# Mutating a nanobody against Marinobacter nauticus acylphosphatase

The target, acylphosphatase from Marinobacter nauticus: MTINRWHLLVSGKVQGVYYRASTEQKARELGLTGWVRNLPDGRVEIVAEGEPLQLKALHEWCHEGPERAVVDEVAAQELPATQEFTDFRTTH

The starting nanobody (VHH): EVKLVESGGGLVQPGGSLRLSCAASGSNSSMVIMGWYRQTPGKQRDLVADIALHGFTGYGDSVKGRFTISRDNTKNTVYLQMNSLKPEDTAVYYCYGFSRSNREYWGQGTQVTVSS

Structure prediction before any mutation:
């Protein structure tokens, strides 16, 4: 059982379209922990921990997002896992 | 129900090549991730390679540079090109699919044997 950590940056029309709430729901369905937030520059930032398959599935979902989103790019970076999270939350 | 249909396994000499394919069929058979795992007797299945719908790939360390995964999304089919095969690549290779509804699907497996 391998726990990885991914940092995702989502660009496009992704704020004010329920992206964070939808991300929270999808991540919980996948059993991932971490958080999602809006950045001042208009992007959405996600940190997620879990198994590699579920992280790939979240990354794939991020290209689509909720119905009103228009996703331009999803940048992903693997980071050292910390296992610090117990749930997945929207944050500030 | 979704079914995964594998083909392309067999016996090959060291240094040889094989190409595996796997098609997903059935209602709503579009997989967000497809790929291949392999298993030797007494061991757990190990990831060989996978590929997401938008093209993101992953490879097991022992196959990087020798195996190439690809997919044809219009046919719901994944391919594994295996080059420079070694005896340690001998295993049962299982097609794998992961759906939008977070469900896992497995093929029945195909034997790959690399031996002199």
């Amino acid at each position: 059982m391998t726990i990885n950590r991914w940092h995702l940056l989502v660009s496009g029309k992704v704020q004010g379209v329920y992206y964070r709430a939808s991300t929270e729901q999808k991540a919980r369905e996948l059993g991932l922990t971490g958080w999602v937030r809006n950045l001042p520059d208009g992007r959405v930032e996600i940190v997620a921990e879990g198994e590699p398959l579920q992280l790939k599935a979240l990354h794939e979902w991020c290209h689509e997002g909720p119905e009103r989103a228009v996703v331009d790019e999803v940048a992903a970076q693997e980071l050292p896992a910390t296992q610090e999270f117990t749930d997945f939350r929207t944050t500030h | 129900e979704v079914k995964l249909v594998e083909s392309g396994g067999g016996l090959v000499q060291p240094g040889g090549s094989l190409r595996l394919s796997c098609a997903a069929s059935g209602s709503n058979s579009s997989m967000v991730i497809m790929g291949w795992y392999r298993q030797t007797p007494g061991k757990q299945r190990d990831l060989v390679a996978d590929i997401a719908l938008h093209g993101f790939t992953g490879y097991g360390d022992s196959v990087k540079g020798r195996f190439t995964i690809s997919r044809d999304n219009t046919k719901n089919t994944v391919y594994l090109q295996m080059n420079s095969l070694k005896p340690e690549d001998t295993a049962v290779y299982y097609c794998y699919g992961f759906s939008r509804s977070n469900r896992e699907y497995w093929g029945q497996g195909t034997q790959v044997t690399v031996s002199s």

The site was a mostly helical surface of the target. It combined a hydrophobic patch (L30, L53, A57) with charged and polar residues (K26, K56, H59, E60, H63, E64), bordered by the strand residues W6 and A76. At the start, the binder's CDR1 rested against target L53, K56 and A57, its CDR2 covered the region around K56 and E60, and its CDR3 reached the hydrophobic patch, K26 and E64.

All complexes were modelled, so both the structures and the binding outcomes are predictions rather than measurements. Residues are numbered sequentially along each chain, without an antibody scheme. Each step was compared with the parent sequence, meaning the best design up to that point.

## Step 1: V32I/G58D

V32I/G58D was computed to be favorable. In CDR1, V32 had only grazed target E60, whereas the larger isoleucine packed against both A57 and E60. In CDR2, G58 had hardly met target K56, and the new aspartate formed a salt bridge with it, alongside binder D50. Binder L53 also gained a backbone hydrogen bond to target E60.

Fuller packing and better charge pairing could each have helped, but they were not tested separately. Both mutations entered the parent sequence.

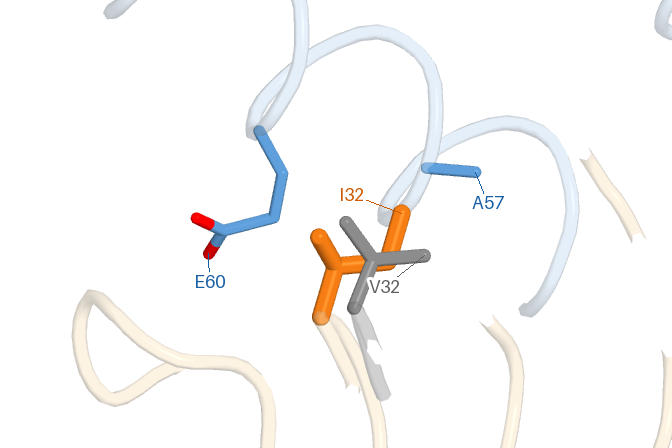
V32I beside target A57 and E60, with the old side chain in gray, the new one in orange and target residues in blue. These views use one predicted model apiece and draw its polar contacts as dashes; some don't hold up in repeat predictions, and the text doesn't count them.

## Step 2: D58E/R100P

D58E/R100P gave a large predicted loss. In the parent sequence, D58 paired with target K56, while R100 in CDR3 made a salt bridge to target E64 and a backbone hydrogen bond to target K26. The variant could not be placed reliably, leaving no new contacts to examine.

Glutamate keeps the charge but carries it farther out, and proline removes a charge and restricts the backbone. This step could not distinguish those effects, and neither mutation was kept.

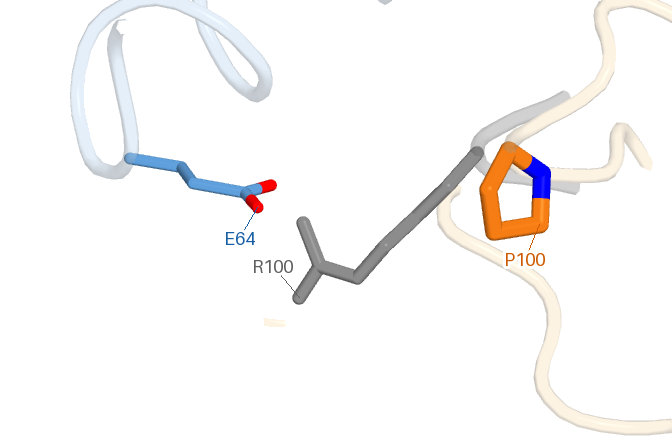
R100P shown with target E64.

## Step 3: S30N/F98M

With S30N/F98M, predicted affinity increased. Position 30 in CDR1 had no persistent contact with the target before or after. In CDR3, F98 had lain against target L30, L53 and A57, and methionine kept only L53 and A57. The backbone hydrogen bond between binder R100 and target K26 also disappeared.

The contacts did not explain the gain. A flexible methionine may have fitted the patch more comfortably, or N30 may have influenced its loop. Both were carried forward.

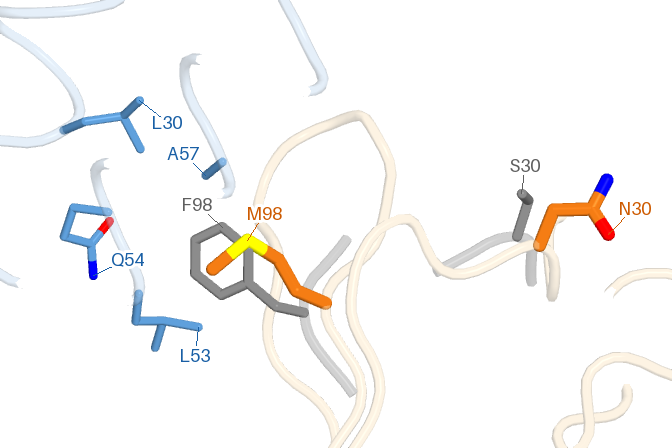
F98M and S30N, with target L30, L53, Q54 and A57.

## Step 4: L53Y

L53Y, in the binder's CDR2, left predicted affinity about the same. The leucine had hydrogen-bonded to target E60 through its backbone, while the tyrosine only brushed that residue. Binder F56 also stopped packing against target K56. The ring found no new partner, and the lost contacts apparently cost little. The parent sequence kept leucine.

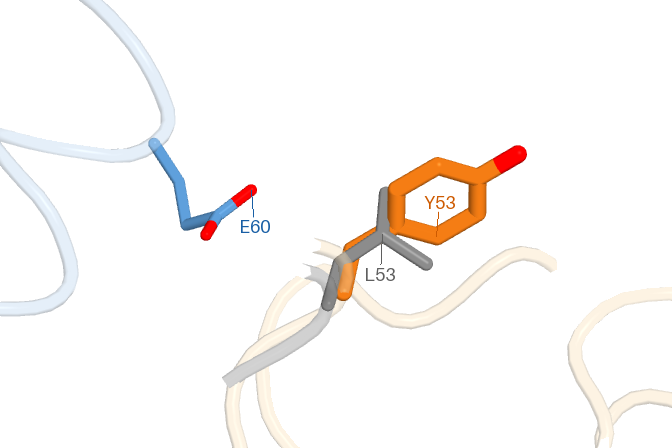
Binder L53Y next to target E60.

## Step 5: I32N

I32N made the nanobody less likely to bind, by the model. Asparagine still packed against target E60 but gave up the isoleucine's contact with target A57. A polar amide is probably a poorer neighbor for an alanine methyl group, so this single mutation suggested that hydrophobic packing at binder position 32 was useful. I32 stayed.

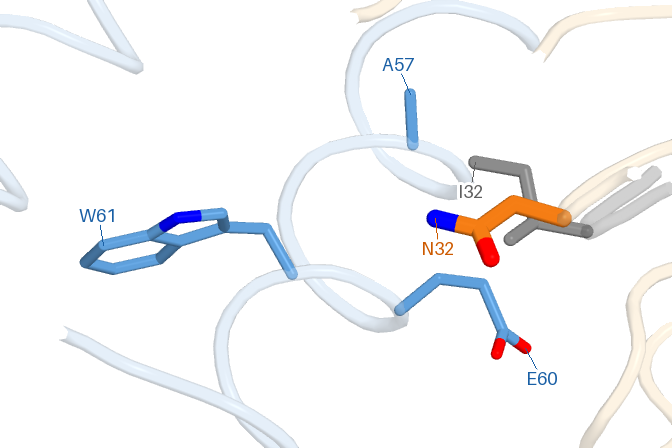
I32N with target A57, E60 and W61.

## Step 6: D50Y/L53N

The modelled interface deteriorated sharply with D50Y/L53N, both in CDR2. Y50 packed against target L53 and K56, but the aspartate's salt bridge to K56 was gone. At binder position 53, asparagine kept only a faint contact with target E60 in place of the backbone hydrogen bond.

That bond had been lost without clear cost in step 4, which made the exchange of an acid for a bulky ring at position 50 the likelier cause. The pair was discarded.

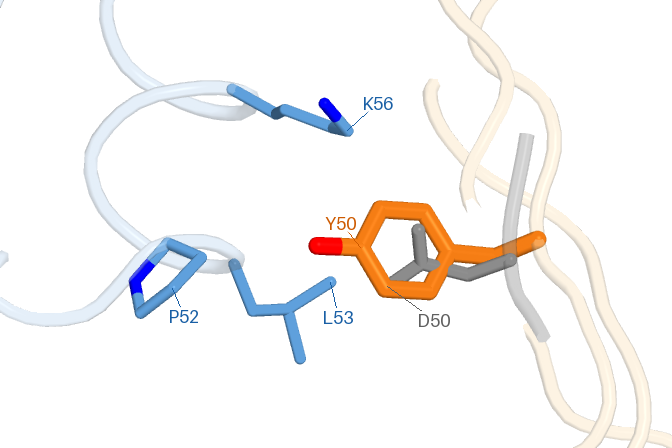
D50Y with target P52, L53 and K56.

## Step 7: F56Q/Y96V

F56Q/Y96V was computed to be strongly unfavorable. F56 in CDR2 had nestled among target W6, K56, H59 and A76, whereas glutamine merely skimmed H59. In CDR3, valine scarcely reached target L53, where Y96 had packed. Binder L53 and H54 also lost their backbone hydrogen bonds to target E60.

New contacts appeared, from binder D50, N102 and E104 to target K56, E29 and L53 respectively, but did not compensate. Removing aromatic packing may have let the binder shift. The parent sequence was unchanged.

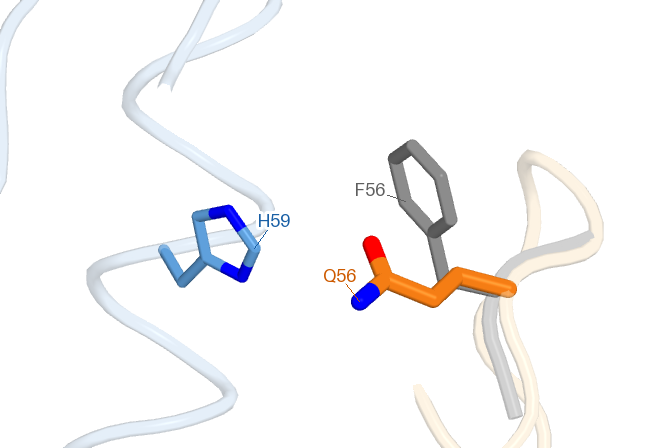
F56Q near target H59, with the old binder laid onto the new pose.

## Step 8: L53I

Binder L53I was computed to be roughly neutral. As with tyrosine, the backbone hydrogen bond to target E60 gave way to a marginal contact. Since leucine, isoleucine and tyrosine fared alike, the exact shape of this side chain seemed unimportant. Leucine was retained.

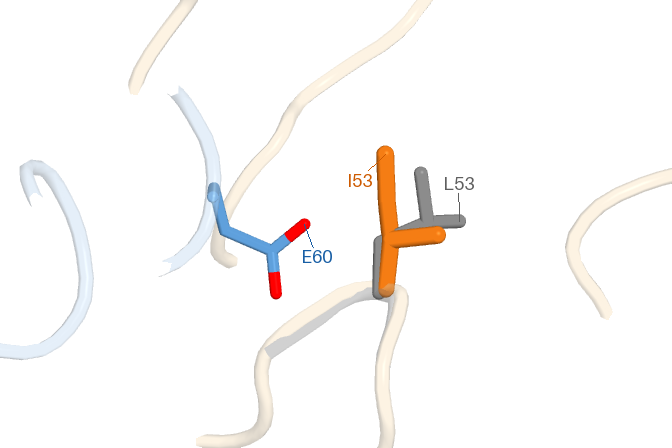
Binder L53I beside target E60.

## Step 9: A52Q/D58Q

Predicted affinity decreased steeply with A52Q/D58Q, and no dependable binding pose emerged. A52 in CDR2 had sat against target K56 and E60, where glutamine may have been too long to fit. D58Q meanwhile removed the charge that had paired with K56. Crowding, weaker charge pairing or both could have been responsible, and both mutations were dropped.

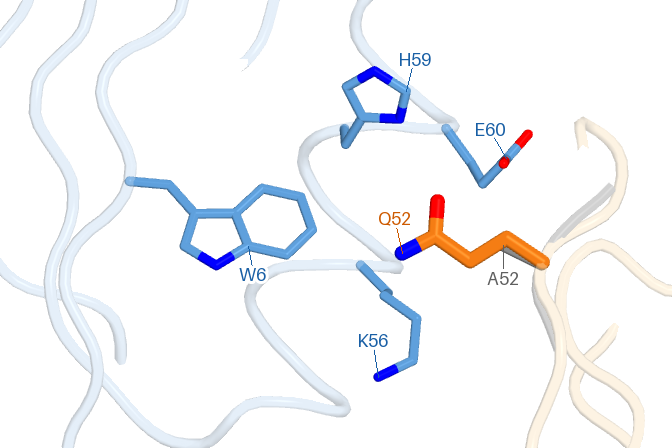
A52Q with target W6, K56, H59 and E60, the variant laid onto the earlier design's pose.

## Step 10: A52S

A52S produced a predicted gain. Serine preserved the alanine's packing against target K56 and E60 and added a hydrogen bond to E60. Its hydroxyl was apparently small enough to fit while offering a donor to the neighboring glutamate. As the only mutation, A52S could be credited directly, and it joined the parent sequence.

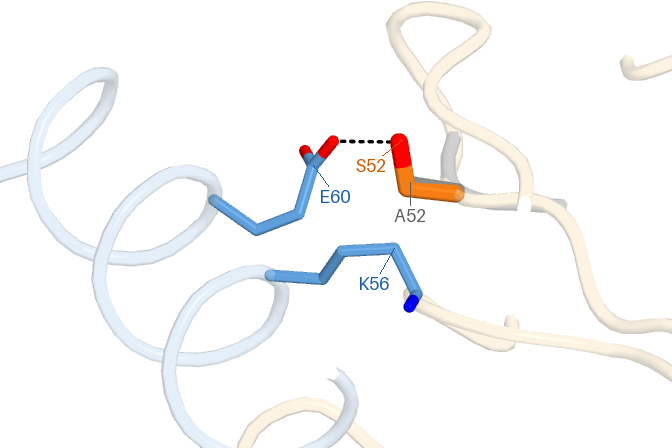
A52S with target K56 and E60.

## Step 11: I33S/D58M

By the model, I33S/D58M was far less likely to bind. I33 in CDR1 had covered target L53, K56 and A57, and binder D58 had formed a salt bridge with K56. The variant had no trustworthy pose. Serine presumably offered too little hydrophobic surface, and methionine could not pair with a charge, though their shares of the loss were unknown. Neither was adopted.

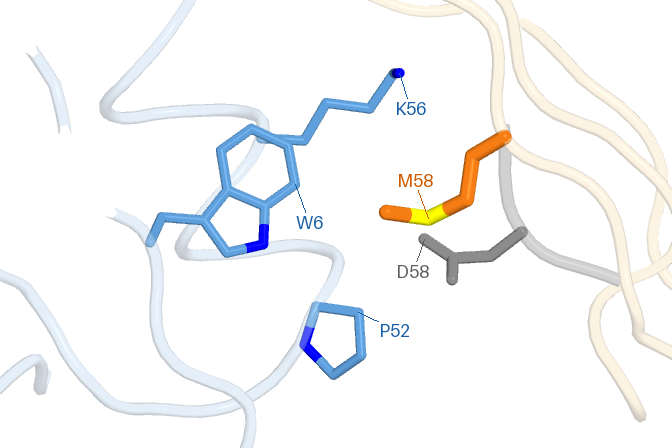
D58M with target W6, P52 and K56.

## Step 12: I33Y

I33Y led to a large predicted loss. Tyrosine packed against target K56 and E60, abandoning the isoleucine's contacts with target L53 and A57. Binder D50 and D58 gained packing on K56, but elsewhere CDR2 loosened: S52 came off target K56, H54 came off target H59, and binder L53 lost its backbone hydrogen bond to E60.

The ring was probably too large for this spot and displaced the adjacent loop. I33 remained.

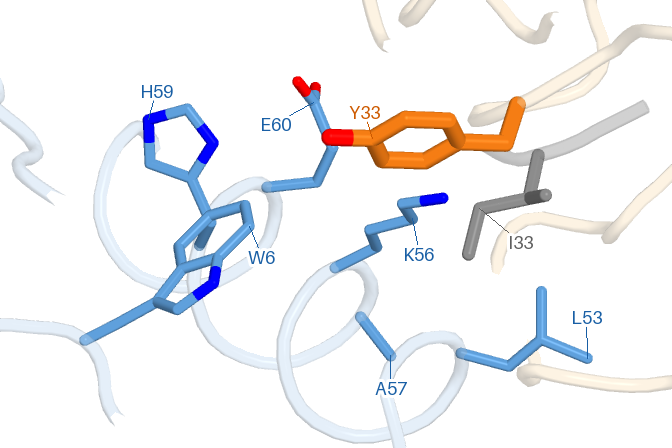
I33Y among target W6, L53, K56, A57, H59 and E60.

## Step 13: H54E/Y96R

H54E/Y96R was computed to be highly unfavorable, with no convincing placement on the target. H54 in CDR2 had packed against target H59, E60 and H63 and hydrogen-bonded to E60 and H63. Binder Y96 had leaned on target L53.

In the old pose, E54 would have brought a negative charge close to target E60, and R96 a positive charge to a hydrophobic patch. Either mismatch might have mattered, and the parent sequence stood.

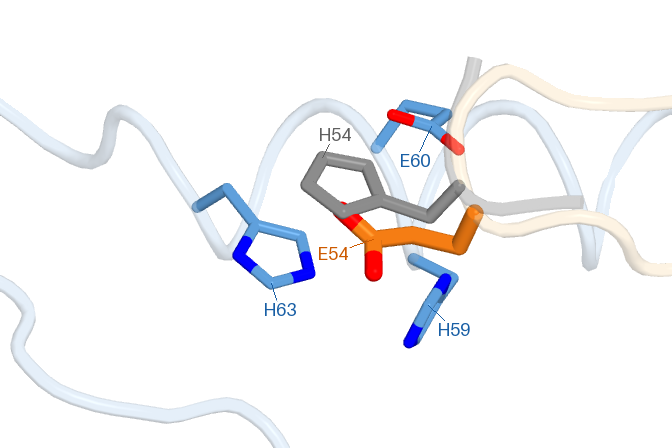
H54E with target H59, E60 and H63.

## Step 14: S52G

S52G caused a marked decrease in predicted affinity. Glycine lost the serine's hydrogen bond to target E60 and most of its contact with K56 and E60. Binder F56 moved from target W6 and K56 toward H63, and binder H54 no longer packed on H59. New packing of D50 on target K56 and a restored backbone bond from R100 to target K26 did not offset this.

A small side chain at position 52 seemed to keep CDR2 seated, whereas glycine may have left a gap or added flexibility. Serine was kept.

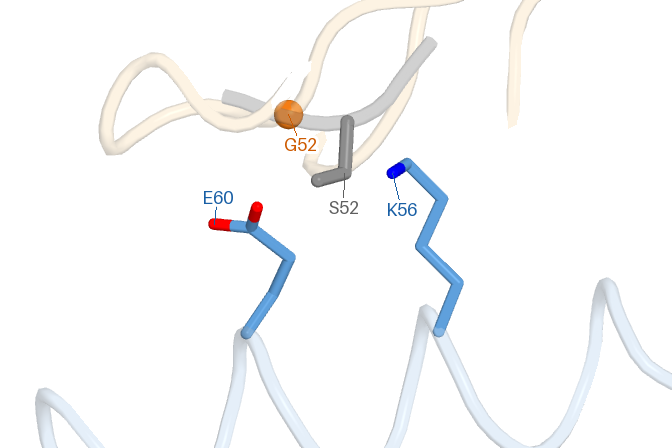
S52G beside target K56 and E60.

## Step 15: D50S/S52Y

D50S/S52Y left the nanobody much less likely to bind, by the model, which settled on no reliable pose. D50S removed an acidic partner of target K56, while S52Y put a large ring where serine had fitted against target K56 and E60. Lost charge pairing and crowding were both plausible, in line with steps 6 and 9. Neither mutation went forward.

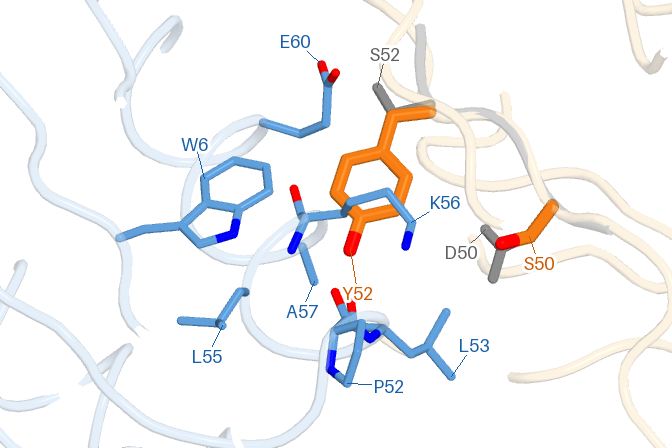
S52Y and D50S with target W6, P52, L53, L55, K56, A57 and E60, the variant laid onto the earlier design's pose.

## Step 16: F56E/N102R

With F56E/N102R, the modelled interface deteriorated severely. Of the phenylalanine's contacts with target W6, K56, H59 and A76, glutamate retained only H59. In CDR3, N102 had hydrogen-bonded to target K26. Arginine instead formed a salt bridge with target E29 and packed on L30, but placed its positive charge near K26. Binder L53 lost its backbone bond to target E60, and H54 its packing on target H59.

As in step 7, a polar replacement for F56 coincided with a looser CDR2, although repulsion at K26 may also have contributed. The pair was rejected.

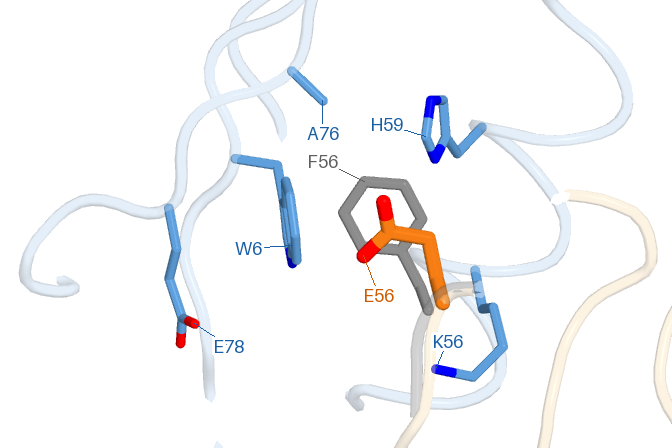
F56E with target W6, K56, H59, A76 and E78.

## Step 17: Y96S/R100P

Y96S/R100P gave no clear predicted gain or loss. Serine gave up the tyrosine's packing on target L53, and proline lost the salt bridge to target E64, only grazing K26. Binder N102 picked up packing on target L30.

Y96 and R100 therefore looked dispensable. That shifted suspicion toward D58E in step 2, F56Q in step 7 and H54E in step 13, without proving it, since the backgrounds or substitutions differed. The parent sequence was retained.

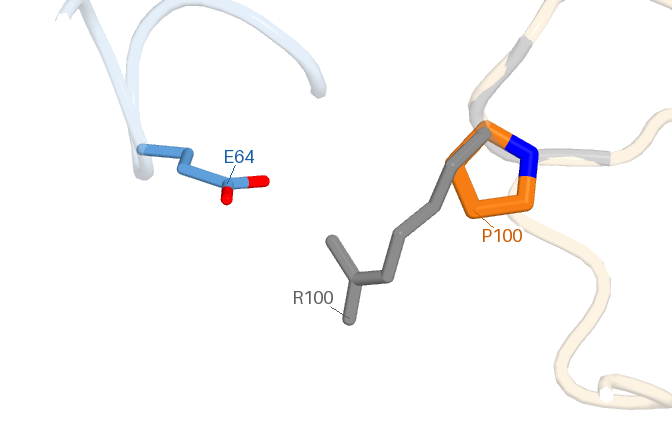
Binder R100P beside target E64.

## The final design and what the target wants

The best design came from step 10 and carried S30N/V32I/A52S/G58D/F98M. Its predicted affinity was far above that of the start, and its interface was modelled with confidence.

The final sequence: EVKLVESGGGLVQPGGSLRLSCAASGSNSNMIIMGWYRQTPGKQRDLVADISLHGFTDYGDSVKGRFTISRDNTKNTVYLQMNSLKPEDTAVYYCYGMSRSNREYWGQGTQVTVSS

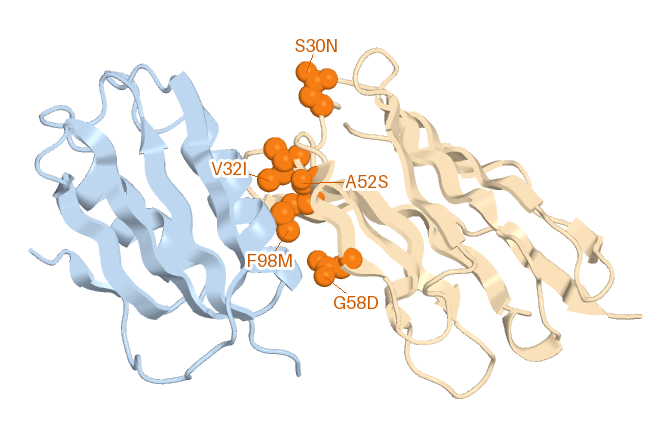
The final complex, with the target in pale blue, the binder in pale orange and the side chains that differ from the start as orange spheres.

The predictions favored a binder built around target K56 and E60, with CDR2 carrying much of the interface. That meant aspartates at binder positions 50 and 58 to pair with K56, a small hydrogen-bond donor at 52, histidine at 54 against E60 and H63, and an aromatic ring at 56 beside W6 and H59. On the hydrophobic patch, they favored medium-sized nonpolar side chains: isoleucine at 32 and 33 and, less certainly, methionine at 98. The evidence was cleanest at 32, 33 and 52, where single mutations changed the outcome.

The models argued against a polar amide at binder position 32, a bulky ring at 33 and glycine at 52. Paired mutations also cautioned against large residues at 52, replacing either aspartate, polar substitutes for F56, and like charges near target E60 or K26. Binder positions 53, 96 and 100 tolerated some substitutions, so a contact seen in a model, even a salt bridge, did not always matter to predicted affinity.